Side-chain replacements in a minibinder designed against a DUF4873 protein

The target was a DUF4873 domain-containing protein from Micromonosporaceae.

Target sequence: MRLETEHGTFEVQARMLGRVEPVDGRYHWDGRIEPDERIAALVRSGARQARLDGVAVRLTEVDPWGGVLVRGTRP

Starting binder sequence: SKREEIKKILKDFFKDAKKLSKEQQMQGAQNAARQIARIMRGSGITIKEVLEMAQPLFEEFGISEDMQLMFEIFLIRFYKRELRILANQ

Predicted starting complex, target first:
């Protein structure tokens, strides 16, 4: 998948999961970028906004394996 | 032990997952992750240990990759939230 950030564009491996949440009836999605030191370093330095295959995401945190958790920022 | 409590939560949830809609299964994975993260707080149990405990159960109960991913994501998120709460006490 193609990750576009303010600091560059990267080819990454990622899994994304979308669902409608019953609490608000809106589409939510969450995902994980497989361990990649380039992306983890960006997140640790404060990078948060990105596009993953053209979908707006937020890079929320680095996991214990160096992967990066993401959240969709629009329905 | 806290590890046995965690295994019980995993087994109880996975055992009943077939009775739930896909949406309910996803919500259930988040709820299980939240409960486990609370048990982990202050215990010394790591995310890696929990996921190692969960892997054979995922296989035993035939848990979908989507549900596994949901559980993993929310386990990490809730646990980091619990660490922040503990740090502020």
């Amino acid at each position: 998948m193609r990750l576009e950030t303010e600091h560059g564009t990267f080819e990454v491996q990622a899994r994304m999961l979308g669902r409608v949440e019953p609490v608000d009836g809106r589409y939510h999605w969450d995902g994980r970028i497989e361990p990649d030191e380039r992306i983890a370093a960006l997140v640790r330095s404060g990078a948060r906004q990105a596009r993953l295959d053209g979908v707006a995401v937020r890079l929320t945190e680095v996991d214990p394996w160096g992967g990066v958790l993401v959240r969709g920022t629009r329905p | 032990s806290k590890r046995e409590e965690i295994k019980k939560i995993l087994k109880d949830f996975f055992k009943d997952a077939k009775k739930l809609s896909k949406e309910q299964q996803m919500q259930g994975a988040q709820n299980a992750a939240r409960q486990i993260a609370r048990i982990m707080r202050g215990s010394g149990i790591t995310i890696k240990e929990v996921l190692e405990m969960a892997q054979p159960l995922f296989e035993e109960f035939g848990i979908s990759e989507d549900m596994q991913l949901m559980f993993e994501i929310f386990l990490i998120r809730f646990y980091k939230r619990e660490l922040r709460i503990l740090a502020n006490q």

All structures and binding effects described here were computed, not measured.

Round 1 tested p.Met70Glu in helix 4 of the binder, where methionine lay against target Leu17 and Arg19. Calculations indicated that the replacement disfavored complex formation, and the starting design was retained. Glu70 still touched Leu17 and formed a salt bridge with Arg19, which apparently did not make up for the loss of a nonpolar side chain.

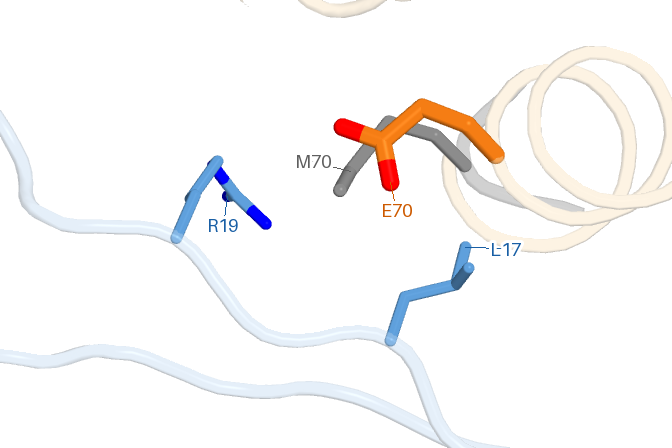
The p.Met70Glu replacement, with the old side chain in gray, the new one in orange, and target Leu17 and Arg19 in blue. Dashes in these pictures mark polar contacts in a single prediction; the text goes by what most predictions agree on, which may be fewer bonds.

Round 2 combined p.Glu23Ile, at a helix 2 position touching target Pro22, with p.Met70Ser, beside target Leu17 and Arg19. As a result, predicted affinity decreased sharply. No reliable binding pose emerged. Serine may have been too small to replace the methionine packing, although the two changes were not separated.

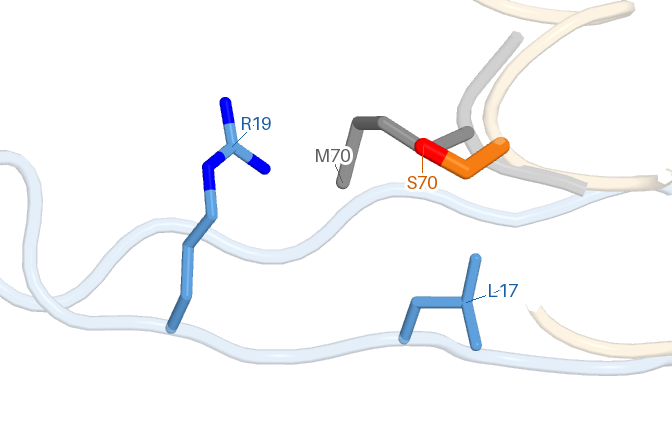
The p.Met70Ser replacement beside target Leu17 and Arg19.

Round 3 paired p.Glu72Asp with p.Arg77Trp in helix 4. Glu72 had no persistent target contact, whereas Arg77 formed a salt bridge with target Asp30, hydrogen-bonded to the Val70 backbone and lay near Arg71. Modelled binding was severely impaired. The variant could not be placed with confidence, plausibly because tryptophan could not reproduce the arginine's polar interactions.

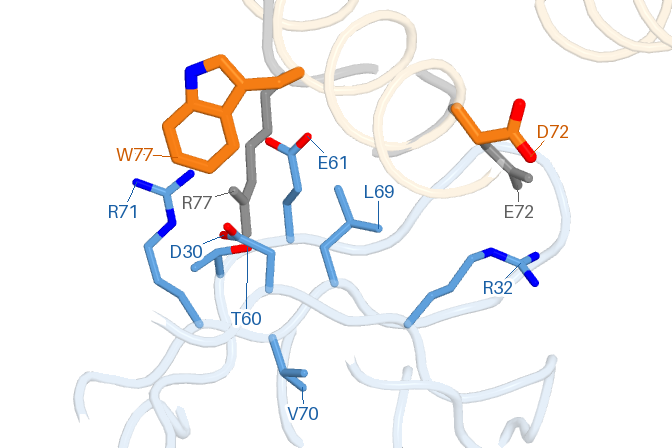
The p.Arg77Trp and p.Glu72Asp replacements, with target residues including Asp30, Val70 and Arg71.

Round 4 introduced p.Lys80Tyr in helix 4, where lysine hydrogen-bonded to the backbone of target Val62. Following this replacement, predicted binding was enhanced, and the variant became the best design so far. Tyr80 kept the hydrogen bond and also rested against target Glu61, while binder Arg77 gained packing against target Arg71. The ring probably added contact surface without sacrificing the polar anchor.

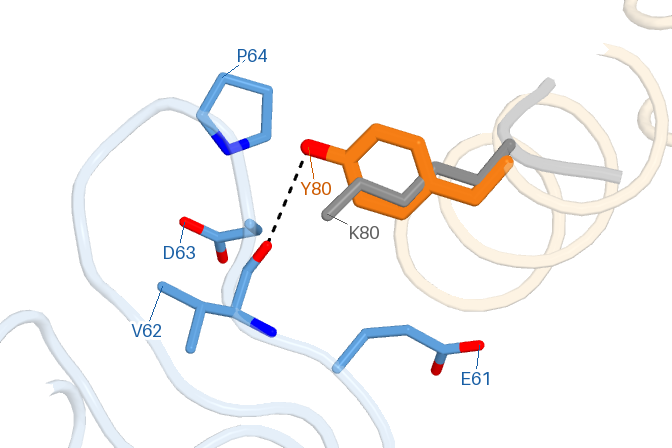
The p.Lys80Tyr replacement with target Glu61, Val62, Asp63 and Pro64.

Round 5 tested p.Ala32Ile at a helix 2 position lacking steady target contact. Compared with the best design so far, the variant was predicted to bind more weakly. Ile32 made no steady contact either. Binder Glu23 gained packing against target Pro22, and target Arg15 exchanged a hydrogen bond to the binder's Glu65 backbone for a salt bridge with Glu72. These shifts did not clearly explain the result.

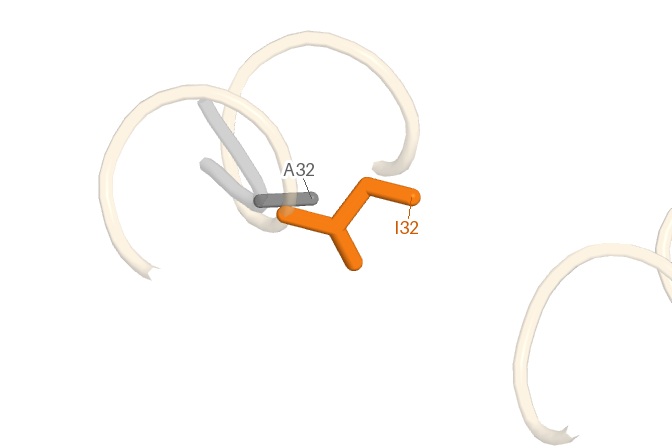
The p.Ala32Ile replacement, with no target residue near enough to be drawn.

Round 6 made p.Ile47Met in helix 3, where isoleucine lay against target Pro64 and Trp65. What this produced in the model was much weaker binding. Met47 touched Pro64 but no longer Trp65, suggesting that the branched isoleucine fitted this hydrophobic loop better than a flexible, unbranched chain.

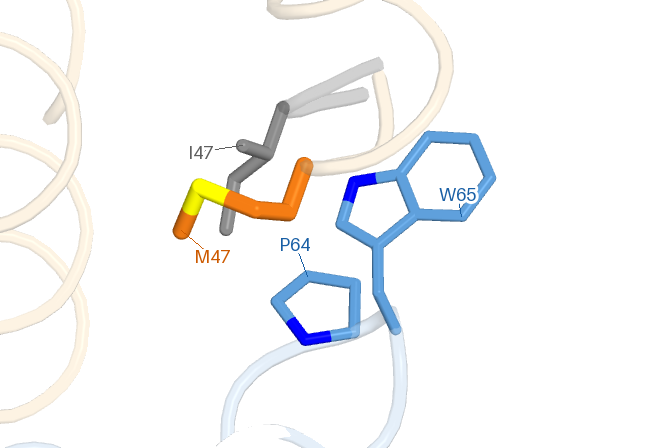
The p.Ile47Met replacement beside target Pro64 and Trp65.

Round 7 combined p.Gln30Asp in helix 2 with p.Leu69Trp in helix 4. Gln30 had hydrogen-bonded to target Glu21, and binder Leu69 had contacted target Arg15 and Leu17. Calculations indicated that the pair strongly disfavored complex formation. No dependable pose was obtained; repulsion between the new aspartate and Glu21, crowding by tryptophan, or both could have been responsible.

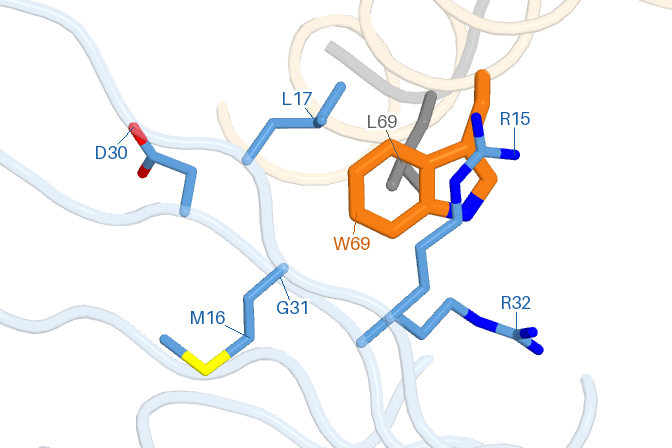
The p.Leu69Trp replacement with target residues including Arg15, Leu17 and Arg32.

Round 8 joined p.Gln30Lys, at the position hydrogen-bonded to target Glu21, with p.Glu72Gly, at a position without stable contact. Predicted affinity increased as a result, and both were carried forward. Lys30 formed a salt bridge with Glu21 despite lying near the like-charged target Arg19, and Gly72 remained unengaged. Binder Gln27 gained a hydrogen bond to Glu21, and binder Lys48 gained packing against target Pro64. Binder Arg77 left target Leu69 and Arg71 and paired with Glu61. Better charge complementarity was a likely cause, but neither replacement could be credited alone.

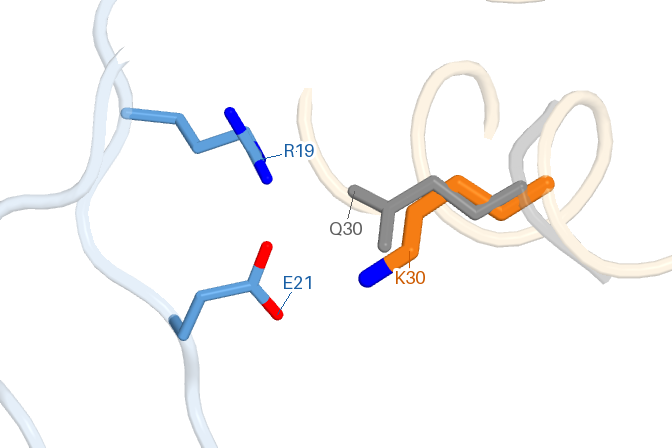
The p.Gln30Lys replacement beside target Arg19 and Glu21.

Round 9 tested the reversion p.Tyr80Lys, removing the tyrosine that contacted target Glu61 and the Val62 backbone. Binding under this replacement was predicted to be impaired, so Tyr80 stayed. Lys80 only grazed Glu61, binder Arg77 lost its salt bridge to that residue, and binder Phe74 lost contact with target Asp30. The ring therefore seemed to support neighboring interactions as well as its own.

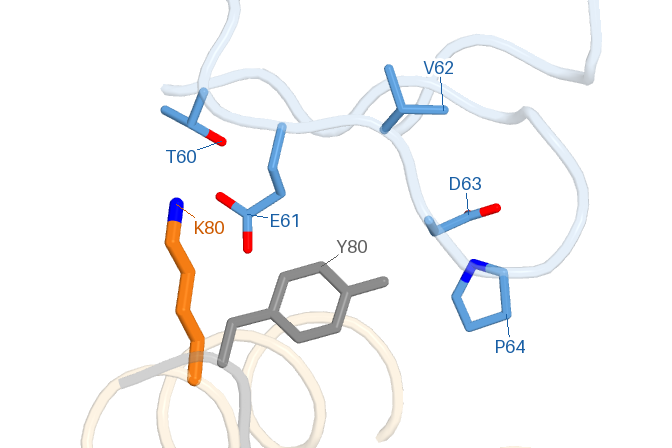
The p.Tyr80Lys replacement with target residues Thr60 through Pro64.

Round 10 combined p.Arg77Met and p.Tyr80Ile, whose original side chains together engaged target Asp30, Glu61 and the backbones of Val62 and Val70. Following these replacements, computed binding was greatly reduced. The complex had no well-defined arrangement, probably because neither nonpolar side chain could supply the former salt bridges or hydrogen bonds.

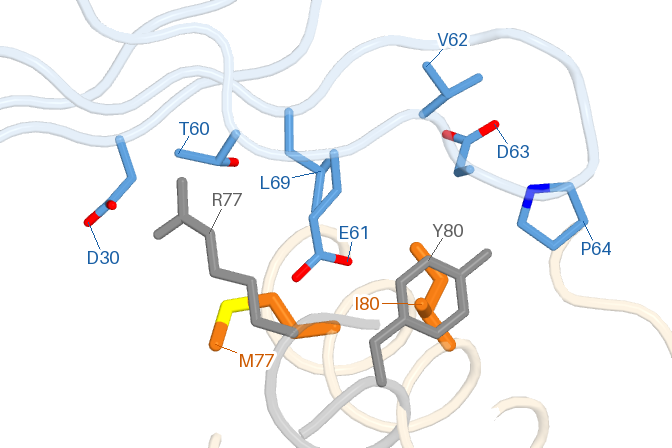
The p.Arg77Met and p.Tyr80Ile replacements, with target residues including Asp30, Glu61 and Val62.

Round 11 introduced p.Ile73Ser and p.Ile76Lys in helix 4. Ile73 had rested on target Asp30, Gly31 and Leu69, and Ile76 on target Asp63 and Leu69. Against the best design so far, the variant was expected to bind far more weakly. Its placement was uncertain, consistent with polar side chains disrupting a central hydrophobic patch.

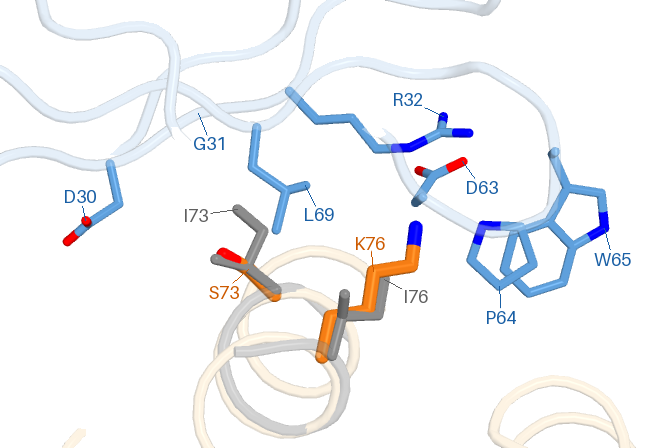
The p.Ile73Ser and p.Ile76Lys variant laid onto the earlier design's pose, with target residues including Asp30, Gly31, Asp63 and Leu69.

Round 12 tested p.Ile73Lys alone, again at the contact with target Asp30, Gly31 and Leu69. It produced far weaker predicted binding, without a trustworthy pose. Although Asp30 offered a possible charge partner, the surface over Gly31 and Leu69 probably required close nonpolar packing and made burying a charge costly.

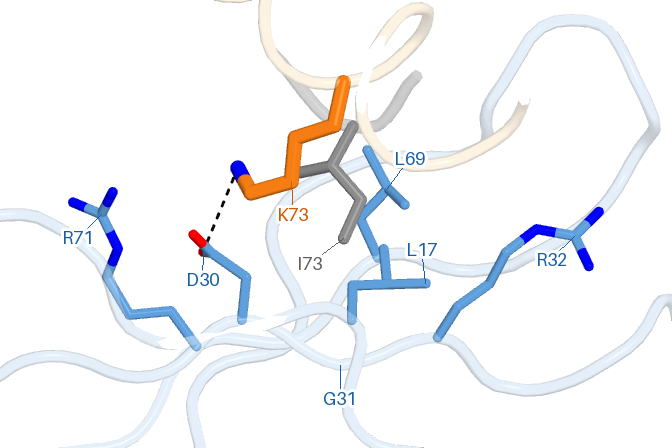
The p.Ile73Lys replacement with target residues including Asp30, Gly31 and Leu69.

Round 13 paired p.Leu51Tyr, at a helix 3 contact with target Trp65, with p.Arg77Tyr, at the link to target Asp30, Glu61 and Val70. Calculations indicated that complex formation was strongly disfavored. Tyr51 still touched Trp65, while Tyr77 hydrogen-bonded to target Thr60 and lay against Thr60, Glu61, Leu69 and Arg71. Binder Lys48 gained a hydrogen bond to the target's Pro64 backbone and binder Arg84 a salt bridge to Glu61, but binder Gln27 and Phe74 lost their respective contacts with target Glu21 and Asp30. The new interactions apparently could not replace those of Arg77, though Tyr51 may also have contributed.

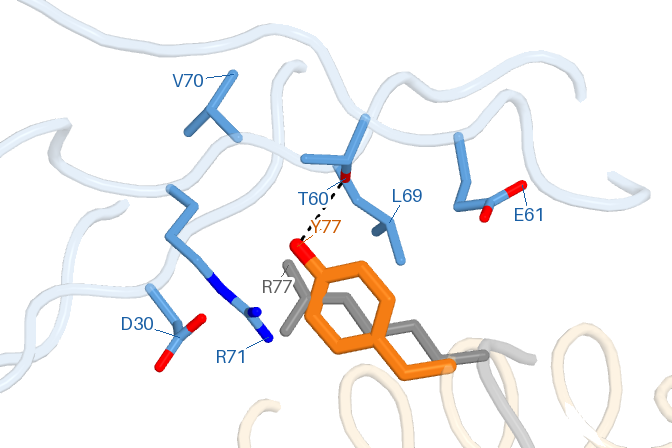
The p.Arg77Tyr replacement with target residues including Asp30, Thr60, Glu61 and Arg71.

Round 14 combined p.Leu51Phe, beside target Trp65, with p.Ile76Leu, beside target Asp63 and Leu69. As a result, modelled affinity decreased. Both positions kept their partners, and Leu76 also reached target Pro64. However, binder Ile73 lost contact with target Leu69, and binder Arg84 replaced Arg77 in pairing with target Glu61. Even conservative changes in shape may thus have shifted the seating of helix 4.

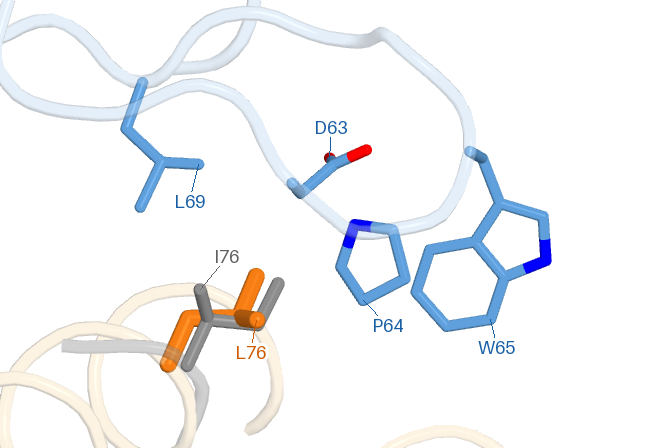
The p.Ile76Leu replacement with target Asp63, Pro64, Trp65 and Leu69.

Round 15 made p.Glu23Met and p.Met26Asp in helix 2. Glu23 by then only brushed target Val20, and Met26 had no consistent partner. Predicted binding was improved, and this variant became the best design so far. Met23 settled against target Pro22 and Asp26 against target Arg19. Binder Leu69 reached target Arg32, and binder Arg77 took over from Phe74 in packing against target Asp30. A nonpolar partner for proline and an acidic group near arginine could each have helped, although Asp26 showed no salt bridge.

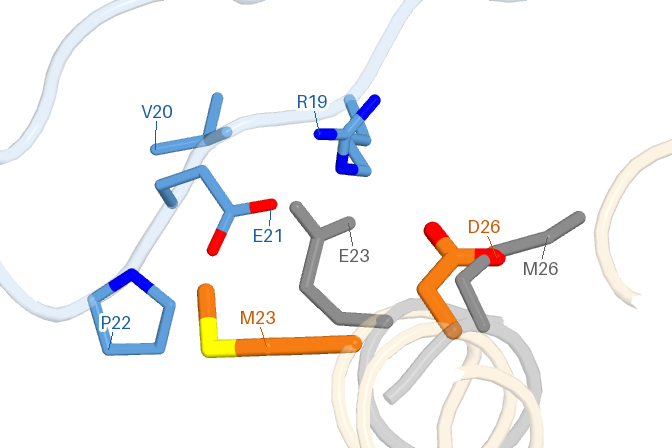
The p.Glu23Met and p.Met26Asp replacements with target Arg19, Val20, Glu21 and Pro22.

Round 16 paired p.Lys48Val in helix 3 with p.Phe74Trp in helix 4. Lys48 had lain along target Pro64 and Trp65, and Phe74 against target Arg19. Following the replacements, computed binding was reduced. Val48 touched only Trp65, and Trp74 scarcely met target Arg19 and Asp30. The bonds from binder Gln27 to target Glu21 and from binder Arg77 to target Glu61 also disappeared. Valine may have been too short, or tryptophan too bulky to seat well.

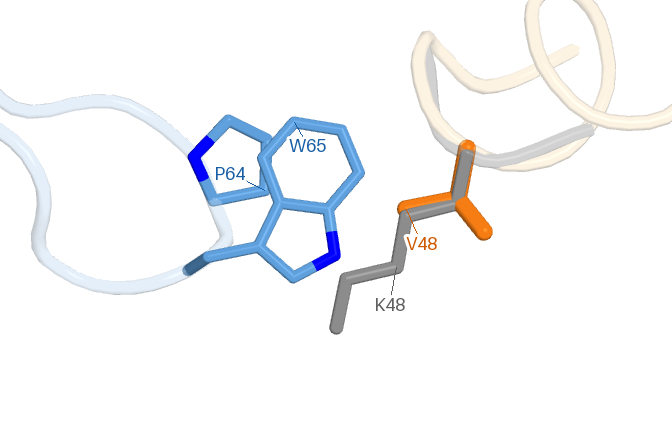
The p.Lys48Val replacement beside target Pro64 and Trp65.

Round 17 tested p.Arg77Trp alone, removing the arginine that bridged target Asp30 and Glu61 and hydrogen-bonded to the Val70 backbone. Relative to the best design so far, the variant was predicted to bind much more weakly. No convincing pose was found, supporting the inference that this acidic site needed arginine and that its loss could have sufficed to explain round 3.

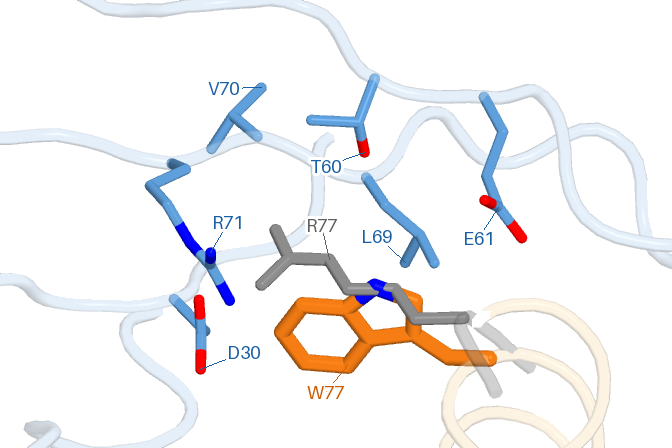
The p.Arg77Trp replacement with target residues including Asp30, Glu61 and Val70.

The best design overall came from round 15 and carried p.Glu23Met, p.Met26Asp, p.Gln30Lys, p.Glu72Gly and p.Lys80Tyr. It was predicted to bind far better than the starting design, with a confidently modelled interface.

Final binder sequence: SKREEIKKILKDFFKDAKKLSKMQQDQGAKNAARQIARIMRGSGITIKEVLEMAQPLFEEFGISEDMQLMFGIFLIRFYYRELRILANQ

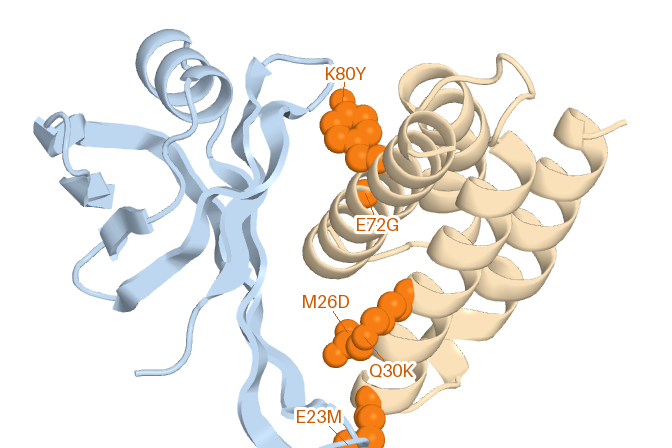
The final complex, with the target in pale blue, the binder in pale orange and side chains differing from the start as orange spheres.

Taken together, the predictions favored an interface centered on binder helix 4. Its nonpolar Leu69, Met70, Ile73 and Ile76 covered the target strands around Leu17, Gly31 and Leu69. Beside them, binder Arg77 paired with target Asp30 and Glu61, and binder Tyr80 combined ring packing with a hydrogen bond to the target backbone. At the target's Pro64 and Trp65 loop, the preferred binder residues were a branched Ile47, a long Lys48 and Leu51. Near target Arg19, Glu21 and Pro22, they were a nonpolar Met23, an acidic Asp26 and a basic Lys30. Only positions 47, 70, 73, 77 and 80 among these were tested singly, so the other preferences were less certain. The predictions argued against replacing Arg77 or Ile47, against polar side chains at positions 70 and 73, and, more tentatively, against a charge at 76 or larger aromatic residues at 51, 69 and 74.